Mutating an antibody Fv against a Photorhabdus luminescens protein

Our target is a protein, or possibly one domain of it, listed as Photorhabdus luminescens subsp. laumondii TTO1 complete genome segment 9/17.

Here is its sequence: MPTNNSNNKETNMISTNFKIFLNPNQAIEAYKNGNIAIPIRWRSIAIKNNGQAAMRVLNFWASPFGEYEFYNSIDVWPGETKILNAPPNAVYYYRITAVNLDATLTTEAEFNWI

And here is the starting Fv, with its heavy chain (HC) and light chain (LC) each numbered sequentially: VH: QVQLVQSGAEVKKPGSSVKVSCKASGGNFVKHAYSWVRQAPGQGLEYLGYINLKLRLINYNEKFKGRVTITADKSTSTAYMELSSLRSEDTAVYYCARLFVPYLILNEKDNVWGQGTMVTVSS VL: DVVMTQSPLSLPVTLGQPASISCRSSQSVQDSDGNNYLNWFQQRPGQSPRRLIYKGSNRDSGVPDRFSGSGSGTDFTLKISRVEAEDVGVYYCMQNLNAPLTFGQGTKLEIK

The predicted pose of the binder on its target:
């Protein structure tokens, strides 16, 4: 009688890859997710800048009743792909902000979970 | 309660520079953006720019590009605005303020203004 | 830049009567999160500005409930249900969705 391995631990947060567009000076909330009851270990994400302006990508985390706390940021120049590392511990709420650092040029980027 | 205390009034000649300071009390200096807003006599409010040290972000109103420099010193909890190449139309009260900026300043209830600094530009 | 246009620019009001100030933005200040990034400030004579309303309709702590903000997208209104003598001053709307941050021209409220 075979014993099935019924207790495989998988990350149940499957996040879809996405794209953003940024006007000059624009900051957006590129990603937000979370759960008051269950903390999640978030994957790192690769950002490819397909546009003409440099951008900063920042991530934040929060406890259920706390304010967001900054974790890390990267600058991604036109044509670059860089990885934004997620916090190593599980967190209840997770946010990624993207900012166009240029006052005149637009930019756009692809976000691919890894 | 957080207070923003600005440096005293200044009288300047055209072509010179002025540097206004803004000292924050109450802690957590690096977690906030410090914005600069001016008001010419009898006129409305005009945004100059902001700095956020923790996120390493500085934004300038393009109207003042090349003349405005915004800095901060976390060791003294003090933000600075320097305006160069002064003209008579730069005569104004200059305010520092902690203003909410979505997605970059994470406490929407953040709203504190300094008392203002009168800068008079005359020959 | 987002242009903020207020009306009226001068608002004489009888004590105890309502007051209403309009603010229109040249482009939407509502983001994809549904929030309206529109603020109202009061500047009493000789004082620094003070925020009354943030995100279109949220009163700041310590602001009397006779002040209310409404509107969405490009059209916003500040209402004072019963004007009191202490309400004299200039009122500004400001959008904070897009840099540069931009203010309306101001509305001077006076008791007639």
């Amino acid at each position: 009688m075979p014993t099935n391995n019924s207790n495989n631990k998988e990350t149940n947060m499957i996040s879809t890859n996405f794209k953003i567009f940024l006007n000059p000076n624009q900051a957006i909330e590129a990603y937000k997710n979370g759960n008051i009851a269950i903390p999640i270990r978030w994957r790192s994400i690769a950002i490819k800048n397909n546009g003409q302006a440099a951008m900063r990508v920042l991530n934040f985390w929060a406890s259920p009743f706390g304010e967001y706390e900054f974790y890390n940021s990267i600058d991604v120049w036109p044509g670059e792909t860089k990885i934004l590392n997620a916090p190593p511990n599980a967190v209840y709420y997770y946010r990624i902000t993207a900012v166009n650092l240029d006052a005149t040029l637009t930019t756009e980027a692809e976000f691919n979970w890894i | 309660q957080v207070q923003l205390v600005q440096s005293g009034a200044e009288v300047k000649k055209p072509g010179s520079s002025v540097k206004v300071s803004c000292k924050a009390s109450g802690g957590n200096f690096v977690k906030h953006a410090y914005s600069w807003v001016r008001q010419a006599p009898g006129q409305g409010l005009e945004y100059l720019g902001y700095i956020n040290l923790k996120l390493r972000l500085i934004n300038y109103n393009e109207k003042f590009k090349g003349r405005v420099t915004i800095t901060a010193d976390k060791s003294t909890s003090t933000a600075y605005m320097e305006l160069s190449s002064l003209r008579s139309e730069d005569t104004a009260v200059y305010y520092c303020a902690r203003l909410f900026v979505p997605y970059l300043i994470l406490n929407e209830k953040d709203n504190v203004w300094g008392q203002g600094t009168m800068v008079t530009v005359s020959s | 830049d987002v242009v903020m246009t207020q009306s009226p620019l001068s608002l004489p009001v009888t004590l105890g009567q309502p007051a209403s100030i309009s603010c229109r933005s040249s482009q939407s200040v509502q983001d994809s999160d549904g929030n309206n990034y529109l603020n109202w400030f009061q500047q009493r004579p000789g004082q620094s500005p003070r925020r009354l309303i943030y995100k279109g309709s949220n009163r700041d702590s310590g602001v009397p409930d006779r002040f209310s903000g409404s509107g969405s997208g490009t059209d916003f209104t500040l209402k004072i249900s019963r004007v009191e003598a202490e309400d004299v001053g200039v009122y500004y709307c400001m959008q904070n969705l897009n840099a540069p941050l931009t203010f309306g021209q101001g509305t001077k409220l006076e008791i007639k």

Every structure and outcome here is computed rather than measured, and real binding may differ.

We begin with HC L55->F, in CDR-H2. What this mutation does to predicted binding is weaken it severely. The leucine rests against target L58, F60 and F70 and makes a backbone hydrogen bond to target R56. With phenylalanine, the antibody can no longer be placed with confidence. Both side chains are hydrophobic, so the likely trouble is fitting a larger, rigid ring. The starting design remains our best so far, which we'll call the incumbent.

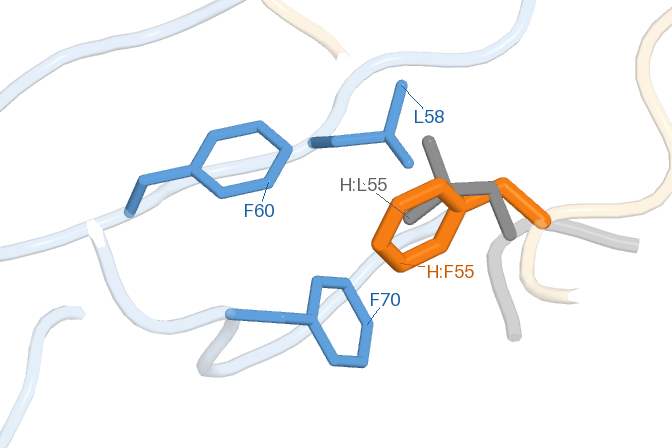
HC L55->F beside target L58, F60 and F70, with the old side chain in gray, the new one in orange and target residues in blue. Each close-up shows one of several predicted models, with close polar atoms joined by dashes; a bond that most other predictions lack is treated as absent in the text.

Next is HC Y103->T, in CDR-H3, which makes modelled binding weaker. Tyrosine lies against target I28 and E29, with a backbone hydrogen bond to target T97. Threonine instead pairs its backbone with that of target A27, and the antibody shifts. Some contacts form elsewhere, but HC L55 loses target L58 and F70, HC L57 loses target R56, and HC K54 approaches the like charge of target R95. The ring may help hold the whole antibody in register.

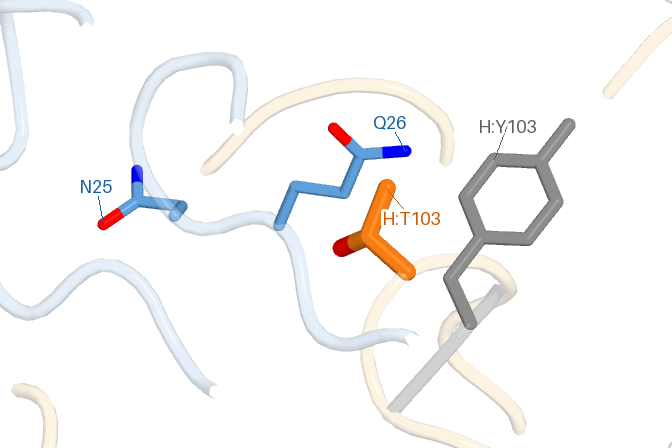
HC Y103->T near target N25 and Q26, with the old binder laid onto the new pose.

Now take HC I105->V, in the same loop. Its predicted affinity, set against the incumbent, comes out about even. Neither residue keeps a steady contact with the target, so trimming one carbon presumably matters little. Isoleucine stays.

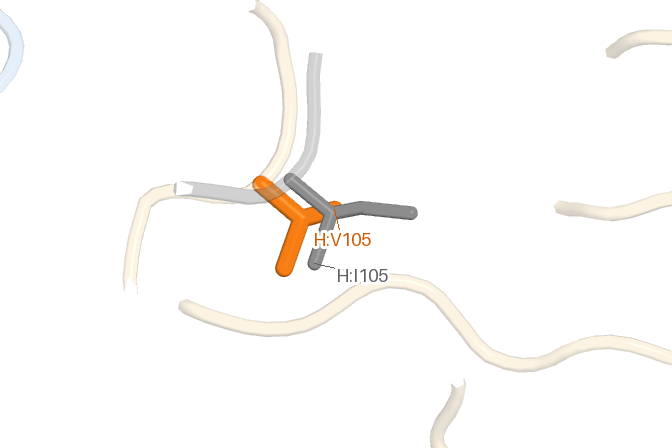
HC I105->V, with no target residue near enough to draw.

The next candidate combines HC L55->H, HC R56->I and HC L106->N. What the trio does to computed binding is weaken it greatly, and no reliable complex emerges. In the incumbent, HC L55 and HC R56 both make backbone hydrogen bonds to target R56, while HC L106, in CDR-H3, covers target F60 and Y68. Bringing polar groups to a hydrophobic surface could be costly, but we can't divide the blame.

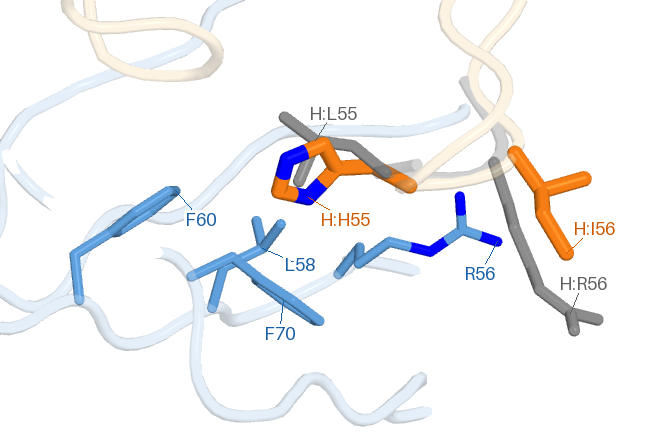
HC L55->H and HC R56->I with target R56, L58, F60 and F70.

HC L55->K, on its own, makes predicted binding far weaker. The leucine's seat on target L58, F60 and F70 gives way to an uncertain pose. Lysine would put a charge on that greasy patch. Since phenylalanine also fares badly, the position seems to care about both shape and hydrophobicity.

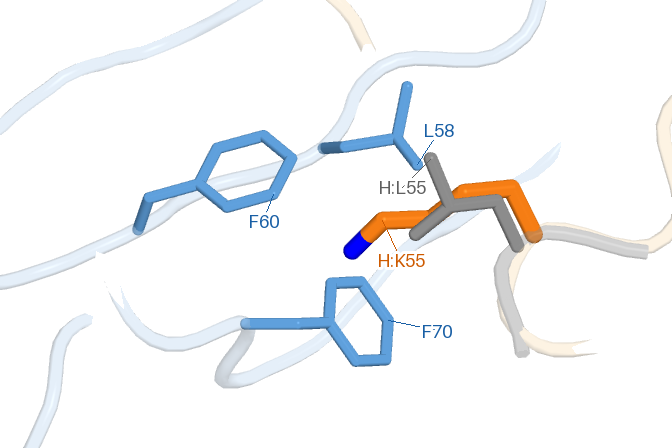
HC L55->K laid onto the earlier design's pose, beside target L58, F60 and F70.

We turn to HC L106->G. The expected affinity of this variant comes out ahead of the incumbent's. Glycine gives up the leucine's packing against target F60 and Y68 and only grazes target E67, but nearby HC L104 gains a backbone hydrogen bond to target R95. Perhaps glycine's small size and flexibility let the loop settle more comfortably. We carry this mutation forward.

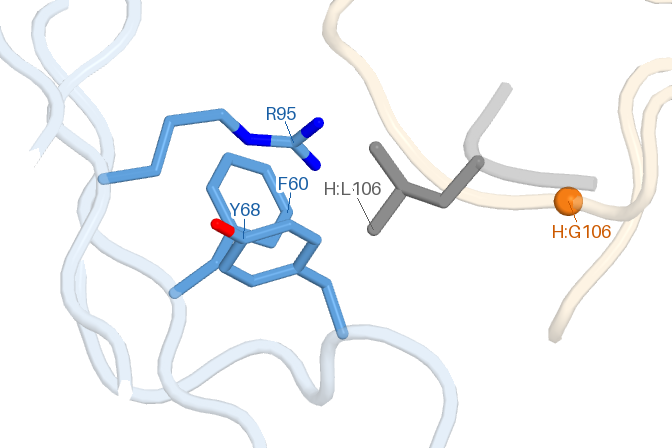
HC L106->G with target F60, Y68 and R95.

Over in CDR-L3, we have LC A99->P. What it does to modelled binding is leave it much as it is. Alanine and proline both just brush target N25, so the stiffer residue appears to be tolerated without adding anything. The incumbent stands.

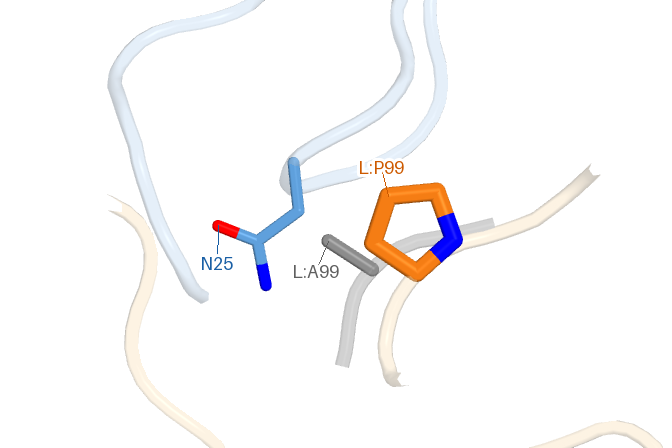
LC A99->P beside target N25.

Back in CDR-H3, HC N107->D makes no real difference to predicted binding. Asparagine hydrogen-bonds to target E67, whereas aspartate sets one negative charge beside another. You might expect a penalty, and the contacts don't explain its absence. We keep asparagine.

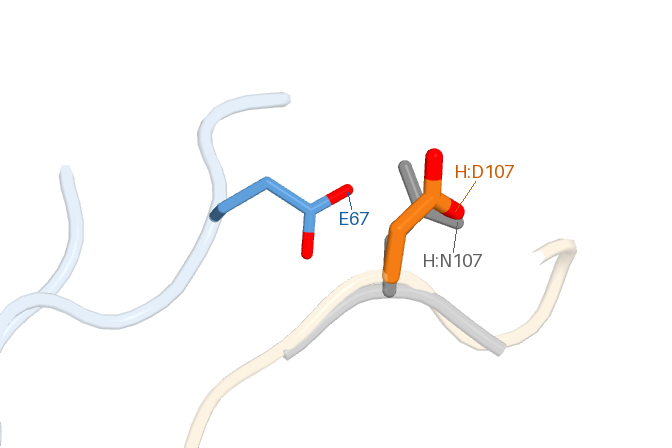
HC N107->D beside target E67.

Then comes HC L104->W, also in CDR-H3. Its computed affinity falls far behind the incumbent's. The leucine makes that backbone hydrogen bond to target R95, and with tryptophan there is no trustworthy arrangement to inspect. A plausible reading is that the bulky double ring has no room so close to the target's strands.

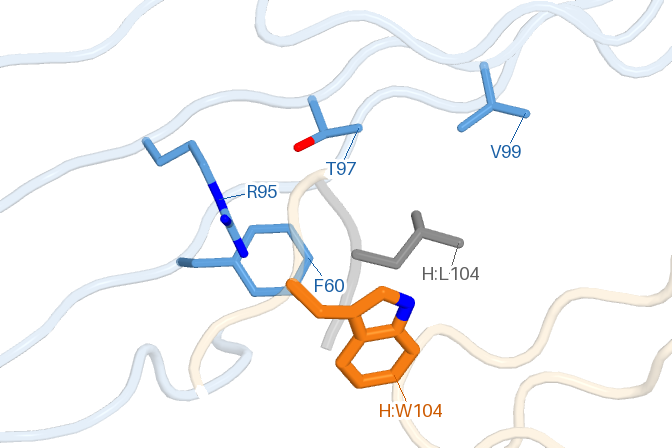
HC L104->W laid onto the earlier design's pose, with target F60, R95, T97 and V99.

We return to CDR-L3 for LC A99->L. Its predicted effect is to leave binding about where it is. Leucine turns alanine's glancing touch on target N25 into proper packing, but a hydrocarbon against a polar amide probably earns little. Alanine, proline and leucine look interchangeable here, and alanine stays.

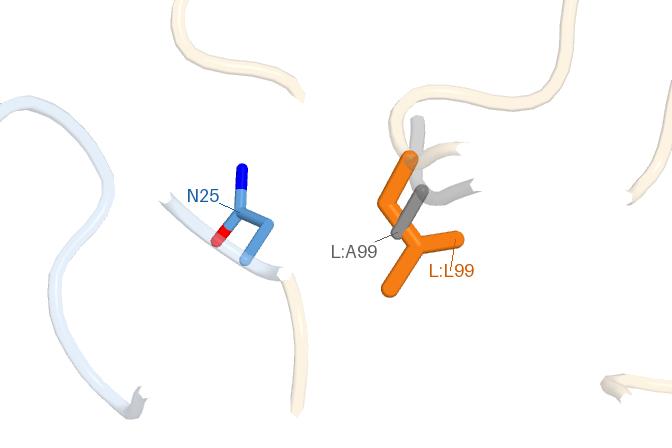
LC A99->L beside target N25.

In CDR-H2, HC N52->I makes modelled binding stronger. Neither residue holds a steady contact with the target, so contacts offer no explanation. Isoleucine might support the loop that presents HC L55, though that is conjecture. This candidate becomes the incumbent, carrying both HC I52 and HC G106.

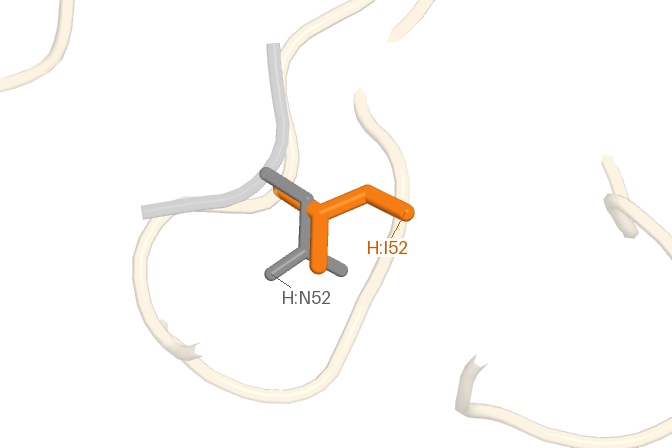
HC N52->I, with no target residue near enough to draw.

Consider now HC Y103->V. Set against the incumbent, its predicted affinity comes out a long way behind. Tyrosine here spans target A27, I28 and E29. Valine keeps the backbone hydrogen bond to target T97 but reaches only A27 of those three. The hydrogen bonds from HC N59 to target N25 and from HC L104 to target R95 also disappear. As with threonine, a short, branched side chain seems unable to stand in for the ring.

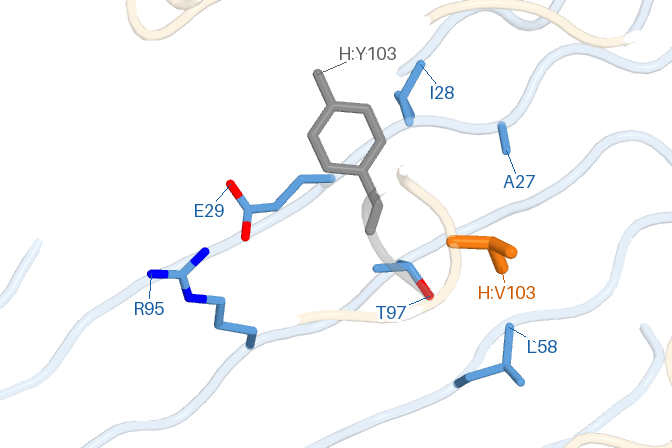
HC Y103->V with target A27, I28, E29, L58, R95 and T97.

Our next candidate carries HC L55->D, HC L57->V and HC Y103->R. What these do to expected binding is weaken it sharply, leaving the antibody's placement unresolved. In the incumbent, HC L57 in CDR-H2 only skims target R56 and L101, while HC L55 and HC Y103 are well packed. Putting charges at those two positions is a likely cause, although none of these mutations is tested alone.

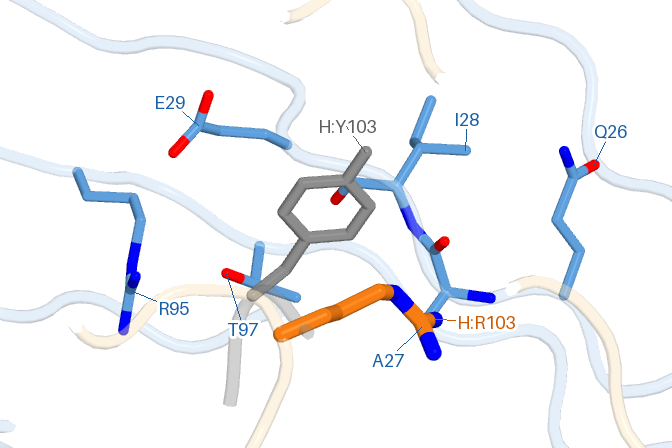
HC Y103->R laid onto the earlier design's pose, with target Q26, A27, I28, E29, R95 and T97.

Together, HC K54->Q, HC I105->V and LC Y37->W make predicted binding stronger. In CDR-H2, glutamine leans on target F70 as lysine does. In CDR-H3, valine trades isoleucine's faint contacts with target F60, Y68 and F70 for a faint one with target R95. In CDR-L1, neither aromatic residue steadily meets the target. Meanwhile, HC L104 loses its hydrogen bond to target R95 and settles against target T97, so that bond appears dispensable. The valine is neutral alone in the starting design, but the background has changed, and no single mutation can take the credit. All three go into the incumbent.

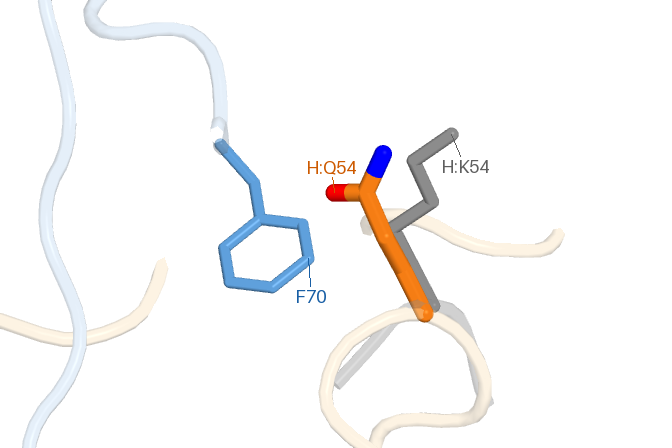
HC K54->Q beside target F70.

Also in CDR-L1 is LC S32->Y. Its modelled affinity comes out roughly level with the incumbent's. Serine has no lasting target contact, while tyrosine both touches and hydrogen-bonds to target E29. However, HC Y103 loses its packing against target A27, so gain and loss may cancel. Serine stays.

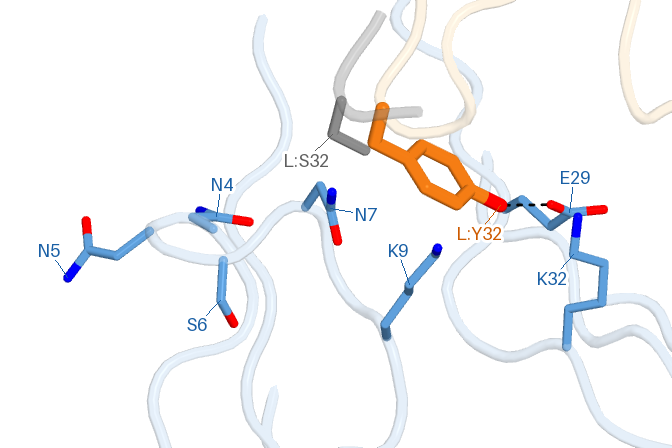
LC S32->Y with target N4, N5, S6, N7, K9, E29 and K32.

Now we combine HC L57->Y, HC Y103->N and HC L104->Y. What they do to computed binding is weaken it drastically. Beforehand, HC L57 lightly touches target R56, V99 and L101, HC Y103 covers target A27, I28, E29 and T97, and HC L104 also meets T97. Afterwards, no dependable pose is found. Losing one ring and crowding in two others could each contribute, and the incumbent is unchanged.

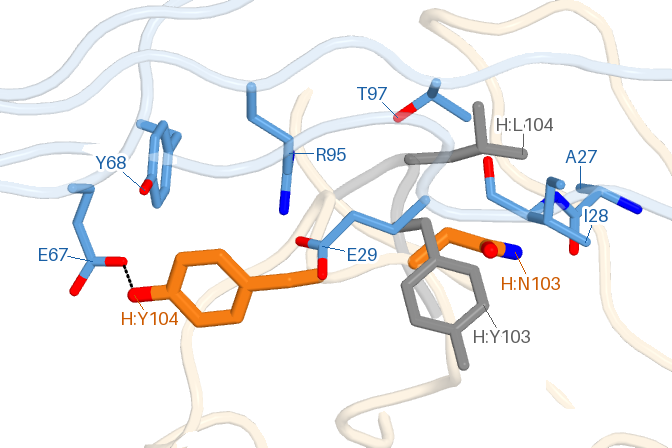
HC Y103->N and HC L104->Y with target A27, I28, E29, E67, Y68, R95 and T97.

The best design overall therefore carries HC N52->I, HC K54->Q, HC I105->V, HC L106->G and LC Y37->W. It is predicted to bind far better than the start, and its interface is modelled with confidence.

Here is its sequence: VH: QVQLVQSGAEVKKPGSSVKVSCKASGGNFVKHAYSWVRQAPGQGLEYLGYIILQLRLINYNEKFKGRVTITADKSTSTAYMELSSLRSEDTAVYYCARLFVPYLVGNEKDNVWGQGTMVTVSS VL: DVVMTQSPLSLPVTLGQPASISCRSSQSVQDSDGNNWLNWFQQRPGQSPRRLIYKGSNRDSGVPDRFSGSGSGTDFTLKISRVEAEDVGVYYCMQNLNAPLTFGQGTKLEIK

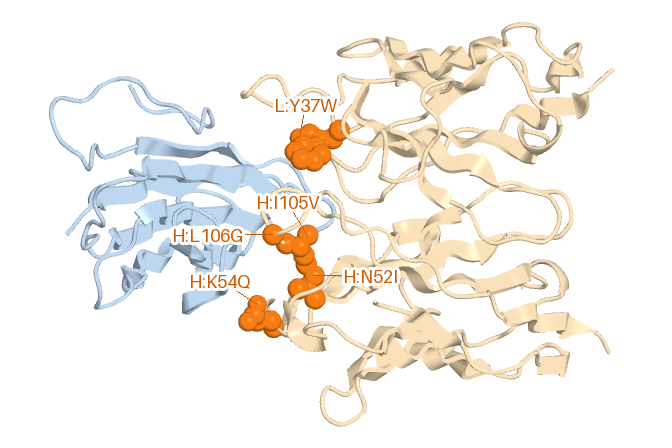
The whole final complex, with the target in pale blue, the binder in pale orange and side chains that differ from the start as orange spheres.

So what does this target want from a binder? The predictions favor two main anchors. One is leucine at HC 55, fitted against target L58, F60 and F70, with backbone hydrogen bonds from HC L55 and HC R56 to target R56. The other is tyrosine at HC 103, long and flat enough to span target A27 through E29 while meeting target T97. Around them, the predictions favor a moderately sized leucine at HC 104, glycine at HC 106 and isoleucine at HC 52, with HC Q54, HC V105 and LC W37 supported only as a group.

Polar contacts complete the modelled interface. HC K31 forms salt bridges with target E67 and E69, and LC D33 forms one with target K32, despite lying near target E29. HC N59 hydrogen-bonds to target N25, and HC N107 to target E67, although aspartate does about as well at HC 107.

The predictions argue against a charge or a bulky ring at HC 55, a short side chain at HC 103 and tryptophan at HC 104. Extra contact at LC 32 or LC 99 brings no clear predicted benefit. What they favor is keeping the two anchors intact and varying the loop residues around them.